# Nanobody substitutions against a pig CARD domain

The target is the CARD domain of a putative inhibitor of apoptosis from Sus scrofa.

Target sequence: EPPNDLSLIRKNRMALFQHLTCVLPILDSLLIARVISEQEHDVIKQKTQTSLQARELIDIILVKGNYAATIFKNSLQEIDPMLYKHLFVQQ

Starting nanobody, numbered sequentially rather than by an antibody scheme: QVQLVESGGGSVQAGGSLRLSCAASGSTFIVLAMGWFRQAPGKEREGVAALWMNSKEAYYADSVKGRFTVSLDNAKNTVYLQMNSLKPEDTALYYCAALVRYLGGSSRHKIQLYWGQGTQVTVSA

Folding the sequences together gives this model.
Amino acid sequence: EPPNDLSLIRKNRMALFQHLTCVLPILDSLLIARVISEQEHDVIKQKTQTSLQARELIDIILVKGNYAATIFKNSLQEIDPMLYKHLFVQQ
Amino acid sequence: QVQLVESGGGSVQAGGSLRLSCAASGSTFIVLAMGWFRQAPGKEREGVAALWMNSKEAYYADSVKGRFTVSLDNAKNTVYLQMNSLKPEDTALYYCAALVRYLGGSSRHKIQLYWGQGTQVTVSA
């Protein structure tokens, strides 16, 4: 059985902290897909550094479970396909 | 600049149906996802349904699952929300939202979320 999307994100947590730069578009996609509320979106958006935004975003995904992980993975594929390919295809 | 135009709102009795549409127009862009949100008076706006354009995957709020269906007309850049078995609790201002990538740039940061003006849906008992 292939690993589920949550486990894939957990495995790549540190790489995501280091390399995820398109955080705001990802947040927007999670909002439209109903993974996060507007309040959660705003809290993350208010952080002053992209690295802090990425850290909070990824940790929220890990808490919310596999549905959130699937939406995040699909969003990353659309929004930052090079990072998606590096982390989830070429590994 | 992208413009979103909602239509199809109106008044209906409980148990009835309505079909909303949202057309995206503007220059040189690709729509990545489109979604529907609603806001009842005195409440926070909530997501209702969403559709990813490339994968065609659809997602629904639990409160509307089985009653609402989101669909796409690729030729018109138009998403629809078919609302069946409407309840008074569905009364709200319904907004279309679109996640858009601008063409002509190579930057991954050129993705933005756009909102429509909203269309009113009123369901009477």

All structures and binding outcomes here are computed predictions, and none comes from an experiment.

## Round 1: G35S/R101K

G35S/R101K is predicted to be neutral, so the starting design remains the reference. In CDR1, Ser35 rests against target Ile32, which glycine only grazes. In CDR3, Lys101 trades the arginine's hydrogen bond to the backbone of target Glu78 for a salt bridge with that residue.

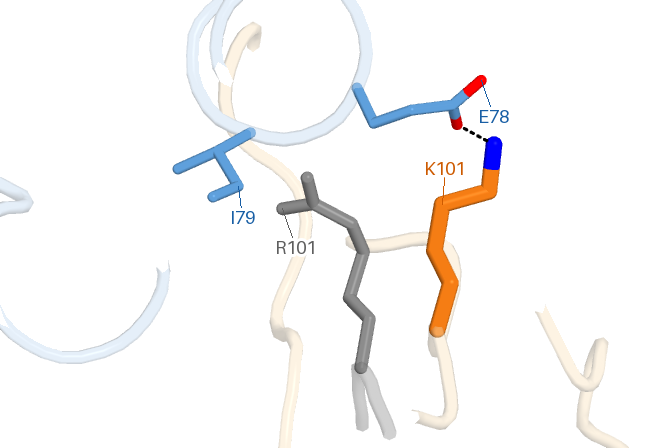
R101K near target Glu78 and Ile79, with the old side chain gray, the new one orange and target residues blue. The close-ups each come from a single predicted structure, whose polar contacts are dashed; some don't hold up in repeat predictions, and the text doesn't count them.

## Round 2: L99G

L99G sends computed binding sharply down. The reference's Leu99, in CDR3, lies against target Ser29, whereas the glycine variant has no reliable placement on the target. Removing the side chain probably leaves a gap and may loosen the loop.

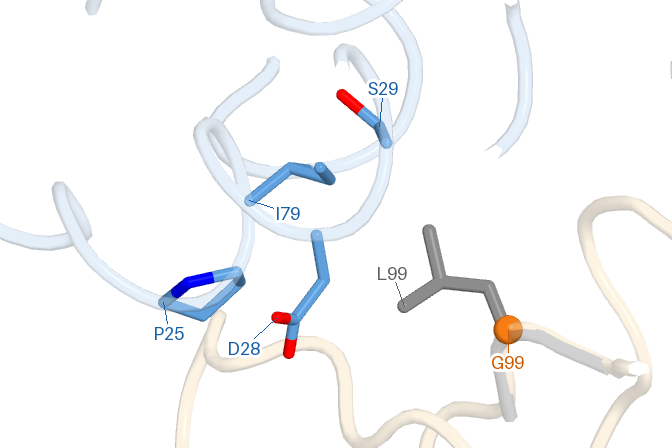
L99G overlaid on the reference pose, with target Pro25, Asp28, Ser29 and Ile79.

## Round 3: E57Y

With E57Y, predicted affinity is about the same. In CDR2, Glu57 hardly reaches target Asn74, while tyrosine covers both it and Ile71. Binder Trp52 and Asn54 also gain contacts, but Tyr59 loses target Ile71 and framework Tyr60 and Ala61 lose target Arg34. These changes appear to cancel.

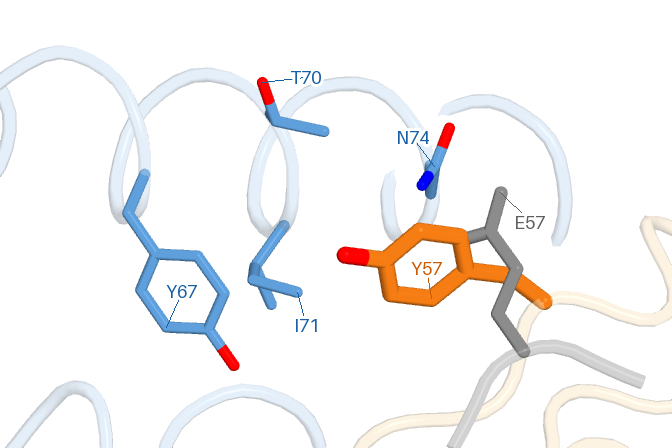
E57Y beside target Tyr67, Thr70, Ile71 and Asn74.

## Round 4: G35I/Y59K/L113M

G35I/Y59K/L113M comes out far behind in the prediction, with no dependable pose. In the reference, Gly35 sits near target Ile32, CDR2 Tyr59 meets target Tyr67 and Ile71, and CDR3 Leu113 meets target Asp28 and Ile32. Crowding at position 35 or loss of the aromatic ring could be responsible, but the three effects cannot be separated.

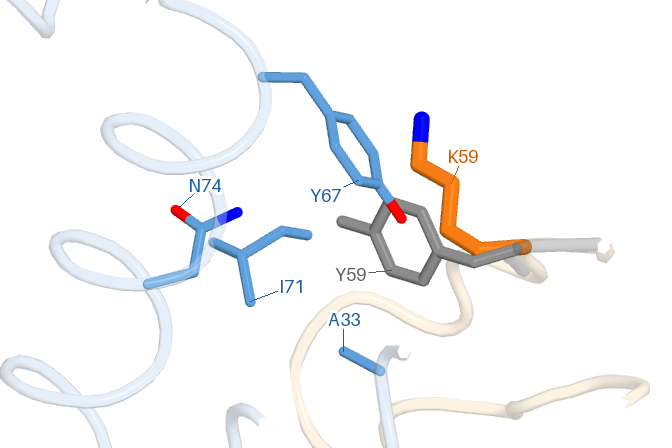
Y59K overlaid on the reference pose, with target Ala33, Tyr67, Ile71 and Asn74.

## Round 5: L99F

L99F is expected to hurt binding. Phenylalanine keeps the leucine's contact with target Ser29 and adds Pro25, Asp28 and Ile79, while binder Ala61 loses target Arg34. Broader contact is not rewarded here. Taken with L99G, this suggests a space best filled by a medium-sized aliphatic side chain.

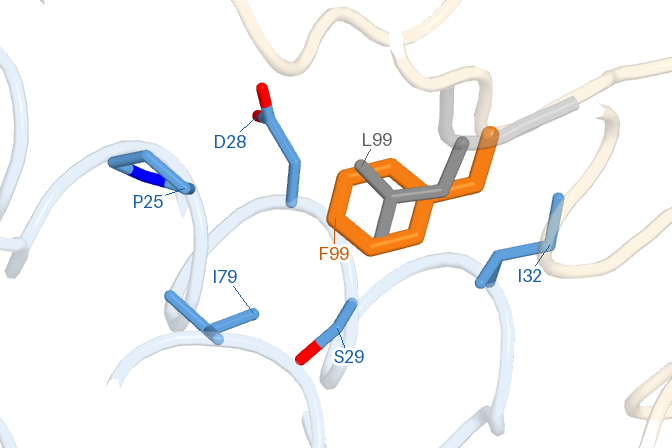
L99F among target Pro25, Asp28, Ser29, Ile32 and Ile79.

## Round 6: G35M/A50V/R101S

G35M/A50V/R101S is predicted to be strongly deleterious, and its binding mode is uncertain. It enlarges Gly35 and CDR2 Ala50, both near target Ile32, and removes the arginine that bonds to the target's Glu78 backbone. As in round 4, a bulky residue 35 accompanies a large loss, which hints at limited room without proving it.

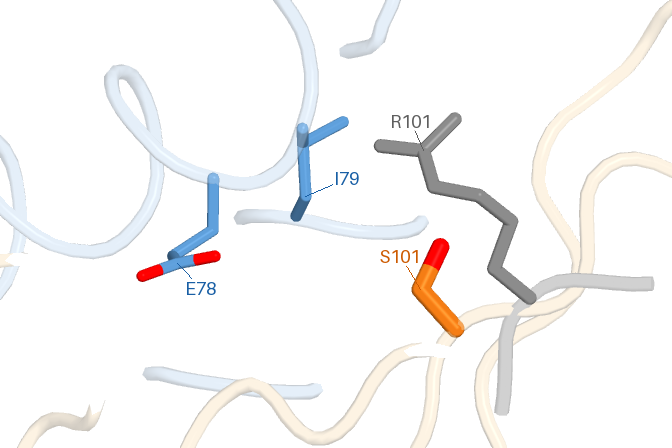
R101S with target Glu78 and Ile79.

## Round 7: W52F

W52F comes out far ahead in the prediction and becomes the reference. The CDR2 tryptophan contacts target Ser29, Ser75 and Glu78, whereas phenylalanine retains Ser29 and engages Ile32 and Ala33. The smaller, wholly nonpolar ring may fit more easily against the target's helices.

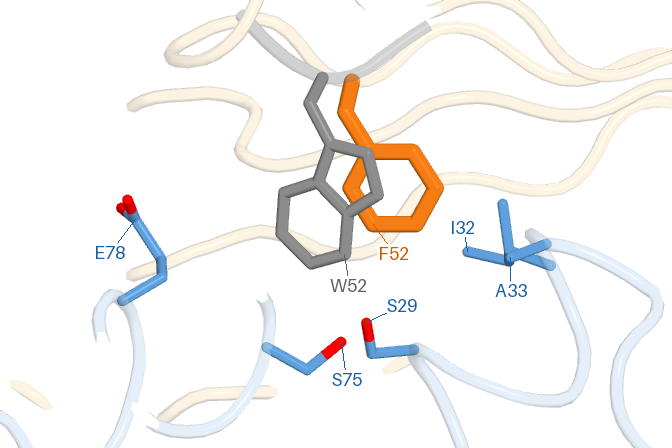
W52F among target Ser29, Ile32, Ala33, Ser75 and Glu78.

## Round 8: A50I/N54R

A50I/N54R leaves computed binding essentially level and is not retained. Ile50 adds target Ala33 to the alanine's contact with Ile32. In CDR2, Arg54 replaces the asparagine's side-chain hydrogen bond to target Glu78 with a backbone one, bonds to the Gln77 backbone and touches Pro81.

The pose also shifts. Binder Phe52 moves from target Ser29 and Ile32 to Ile71 and Asn74, and framework Glu46 forms a salt bridge with target Arg34.

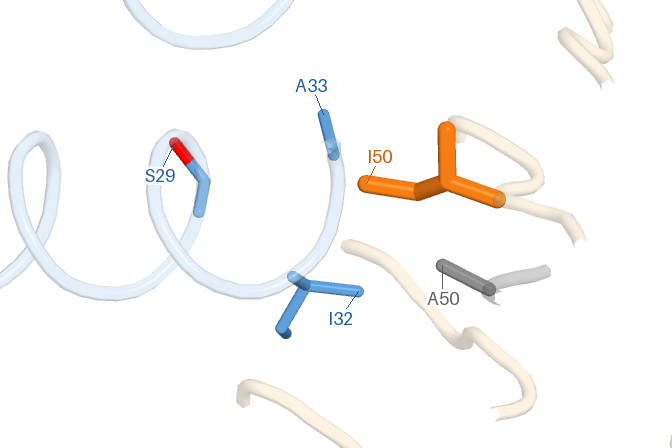
A50I beside target Ser29, Ile32 and Ala33.

## Round 9: A33V/S55A

Predicted affinity is higher with A33V/S55A, which becomes the reference. In CDR1, Val33 keeps the alanine's contact with target Ile32 and also reaches Glu78. In CDR2, Ser55 has no lasting contact, but Ala55 meets target Asn74 and donates a backbone hydrogen bond to Glu78. Binder Phe52 exchanges target Ile32 for Ile71 and Asn74. A closer fit around Glu78 may explain the gain, though neither substitution is tested alone.

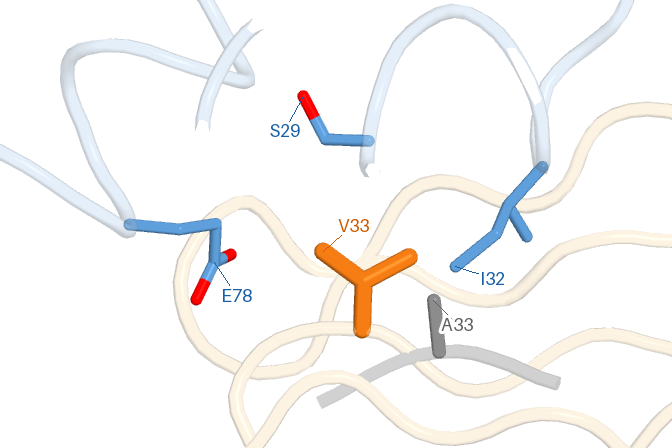
A33V with target Ser29, Ile32 and Glu78.

## Round 10: N54R

N54R is expected neither to help nor to hurt, and the reference stands. Asn54 holds target Glu78 through backbone and side-chain hydrogen bonds and close packing. Arginine keeps only the backbone bond, and binder Val33 loses Glu78 too. The asparagine side chain thus seems replaceable, and a positive charge brings no evident advantage.

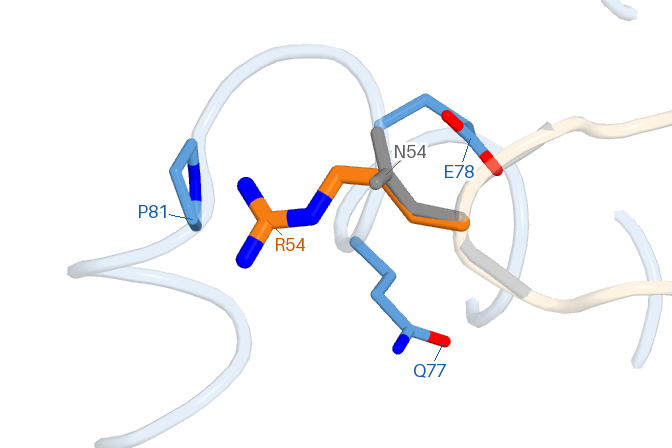
N54R near target Gln77, Glu78 and Pro81.

## Round 11: M53A/N54G

Computed binding goes down with M53A/N54G. Ala53 lacks the methionine's backbone hydrogen bond to target Glu78, and Gly54 keeps only its backbone bond. Binder Val33 and Phe52 also lose Glu78, and Ala55 loses target Asn74. Trimming both side chains may leave CDR2 less able to hold its shape around the glutamate.

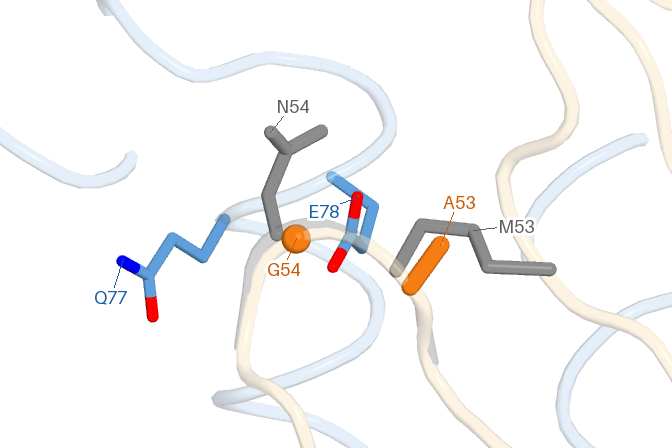
M53A/N54G beside target Gln77 and Glu78.

## Round 12: A50I

On its own, A50I is predicted to be neutral and is not kept. Isoleucine touches target Ile32 and Ala33, as alanine already does in this reference. Binder Tyr59 and Leu99 gain contacts while Val33, Phe37 and Phe52 lose some, so the added bulk seems only to redistribute the packing.

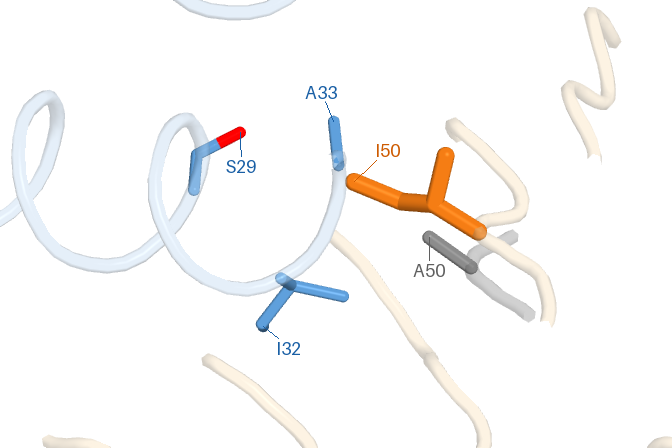
A50I against target Ser29, Ile32 and Ala33.

## Round 13: L32D/M53R

L32D/M53R gives a much lower predicted affinity. CDR1 Leu32 lies against target Glu78, and aspartate puts a like charge beside it. Arg53 loses the backbone hydrogen bond to Glu78 and forms no salt bridge in return, and binder Val33 loses that residue as well. Repulsion is a plausible cause, but the disturbed CDR2 may contribute.

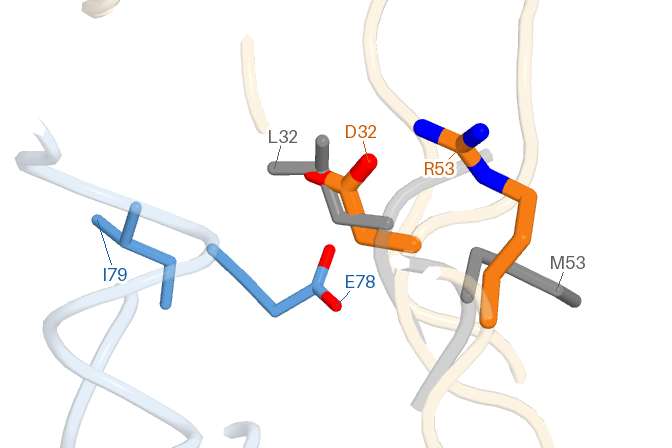
L32D/M53R near target Glu78 and Ile79.

## Round 14: G35A/A50I/M53H

G35A/A50I/M53H is predicted to be beneficial and is carried forward as the reference. Ala35 makes the contact with target Ile32 that glycine nearly misses. Ile50 still touches target Ile32 and Ala33, and His53 preserves the backbone bond to Glu78. Framework Trp115 joins the packing around Ile32, Phe37 trades target Leu31 for Arg34, and Glu57 gains target Asn74.

Because A50I alone is neutral, the gain probably involves Ala35, His53 or the combination.

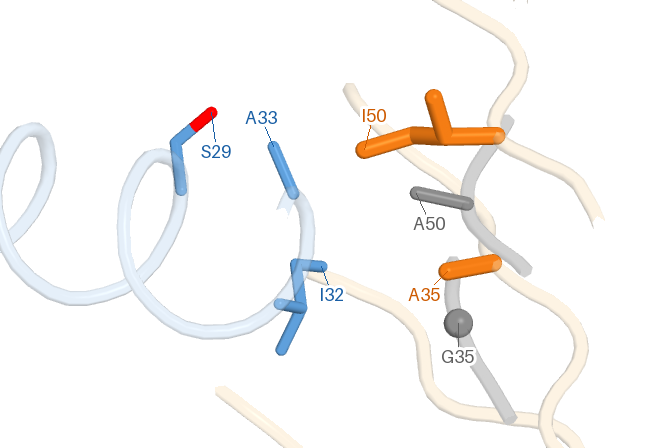
G35A/A50I with target Ser29, Ile32 and Ala33.

## Round 15: L32V/N54Y/L113S

L32V/N54Y/L113S comes out behind in the prediction. The shorter Val32 scarcely reaches target Glu78, and Tyr54 keeps the packing and backbone bond there but not the side-chain bond. Ser113 hydrogen-bonds to target Asp28 but gives up the leucine's contact with Ile32, which binder Phe37 and Ile50 also lose. Thinner nonpolar cover may outweigh the new bond, although no single substitution can be blamed.

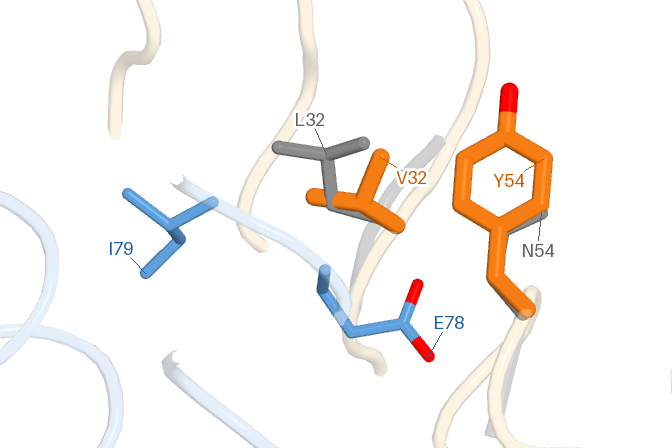
L32V/N54Y beside target Glu78 and Ile79.

## Round 16: L113K

L113K lowers computed binding. Lysine forms a salt bridge with target Asp28 but, like serine, loses Ile32. Binder Phe37 also loses target Ile32, Leu32 and Val33 lose Glu78, and framework Arg45 sits close to the like-charged target Arg34. Leucine's nonpolar fit appears to be worth more here than a charge pair.

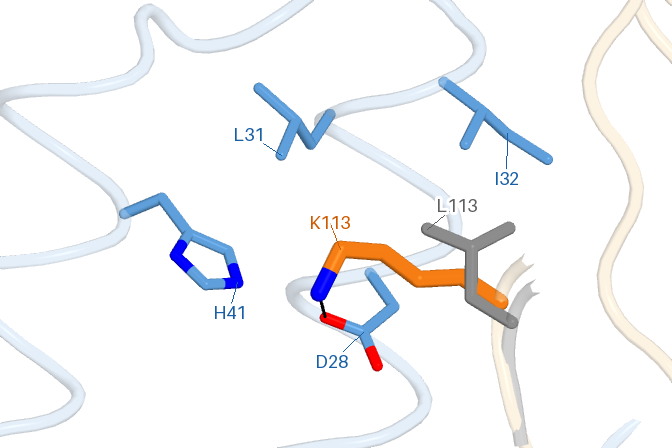
L113K with target Asp28, Leu31, Ile32 and His41.

## Round 17: I50A/H53A/N54R

I50A/H53A/N54R is expected to hurt binding. Ala50 keeps target Ala33 but loses Ile32. Positions 53 and 54 retain their backbone bonds to target Glu78, while Arg54 trades the asparagine's side-chain contacts for one with Gln77. Binder Glu57 loses target Asn74. Earlier exchanges at 50 and 54 are neutral, which casts suspicion on H53A, though the background now differs.

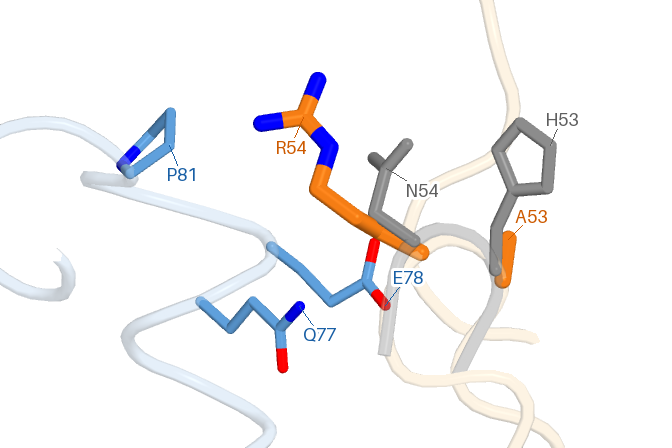
H53A/N54R near target Gln77, Glu78 and Pro81.

## Round 18: F52R/N54F

Computed binding falls steeply with F52R/N54F. Phe52 lies against target Ile71, Asn74, Ser75 and Glu78. Arginine instead hydrogen-bonds to target Ser29 and Ser75 and forms a salt bridge with Glu78. Phe54 loses both of the asparagine's hydrogen bonds to Glu78, and binder Leu32, Val33 and His53 lose their contacts with it too. One salt bridge apparently cannot replace this network, whichever substitution disrupts it.

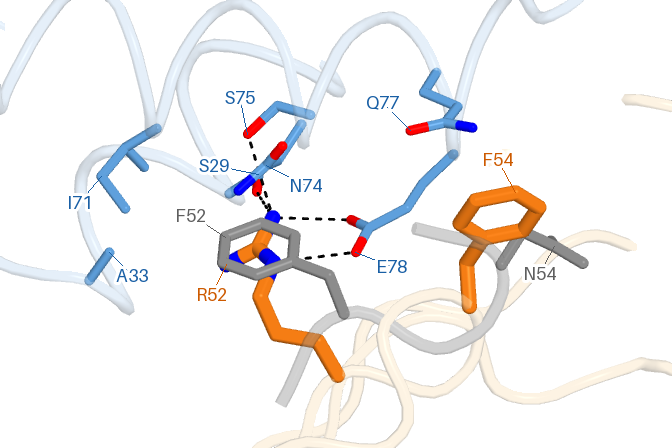
F52R/N54F among target Ser29, Ala33, Ile71, Asn74, Ser75, Gln77 and Glu78.

## Final design

The best design comes from round 14 and carries A33V/G35A/A50I/W52F/M53H/S55A. Its predicted affinity is far higher than that of the start, and its interface is modelled with confidence.

Final sequence: QVQLVESGGGSVQAGGSLRLSCAASGSTFIVLVMAWFRQAPGKEREGVAILFHNAKEAYYADSVKGRFTVSLDNAKNTVYLQMNSLKPEDTALYYCAALVRYLGGSSRHKIQLYWGQGTQVTVSA

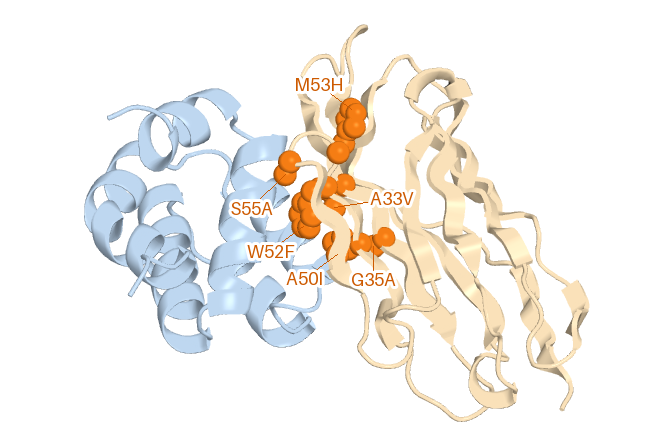
The final complex, with the target pale blue, the binder pale orange and side chains that differ from the start as orange spheres.

## What the predictions favor

The predictions favor nonpolar cover over target Ile32, supplied by binder Val33, Ala35, Phe37, Ile50, Leu113 and Trp115. Position 35 seems to need a small side chain, whereas position 50 can take alanine or isoleucine.

Target Glu78 is the second anchor, held by backbone hydrogen bonds from binder residues 53 to 55 and flanked by Leu32, Val33 and Phe52. Methionine or histidine suits position 53, and asparagine or arginine suits 54. Phenylalanine in place of tryptophan at 52 gives the clearest single predicted gain, and its ring ends up beside target Ile71 and Asn74, which Tyr59 also contacts. At position 99, near target Ser29 and Ile79, leucine is preferred to both glycine and phenylalanine.

The predictions disfavor trading nonpolar fit for polar or charged contacts, most clearly at position 113. On the less certain evidence of combined substitutions, they also argue against bulk at 35, an acid at 32, arginine at 52, lysine at 59, and alanine or arginine at 53.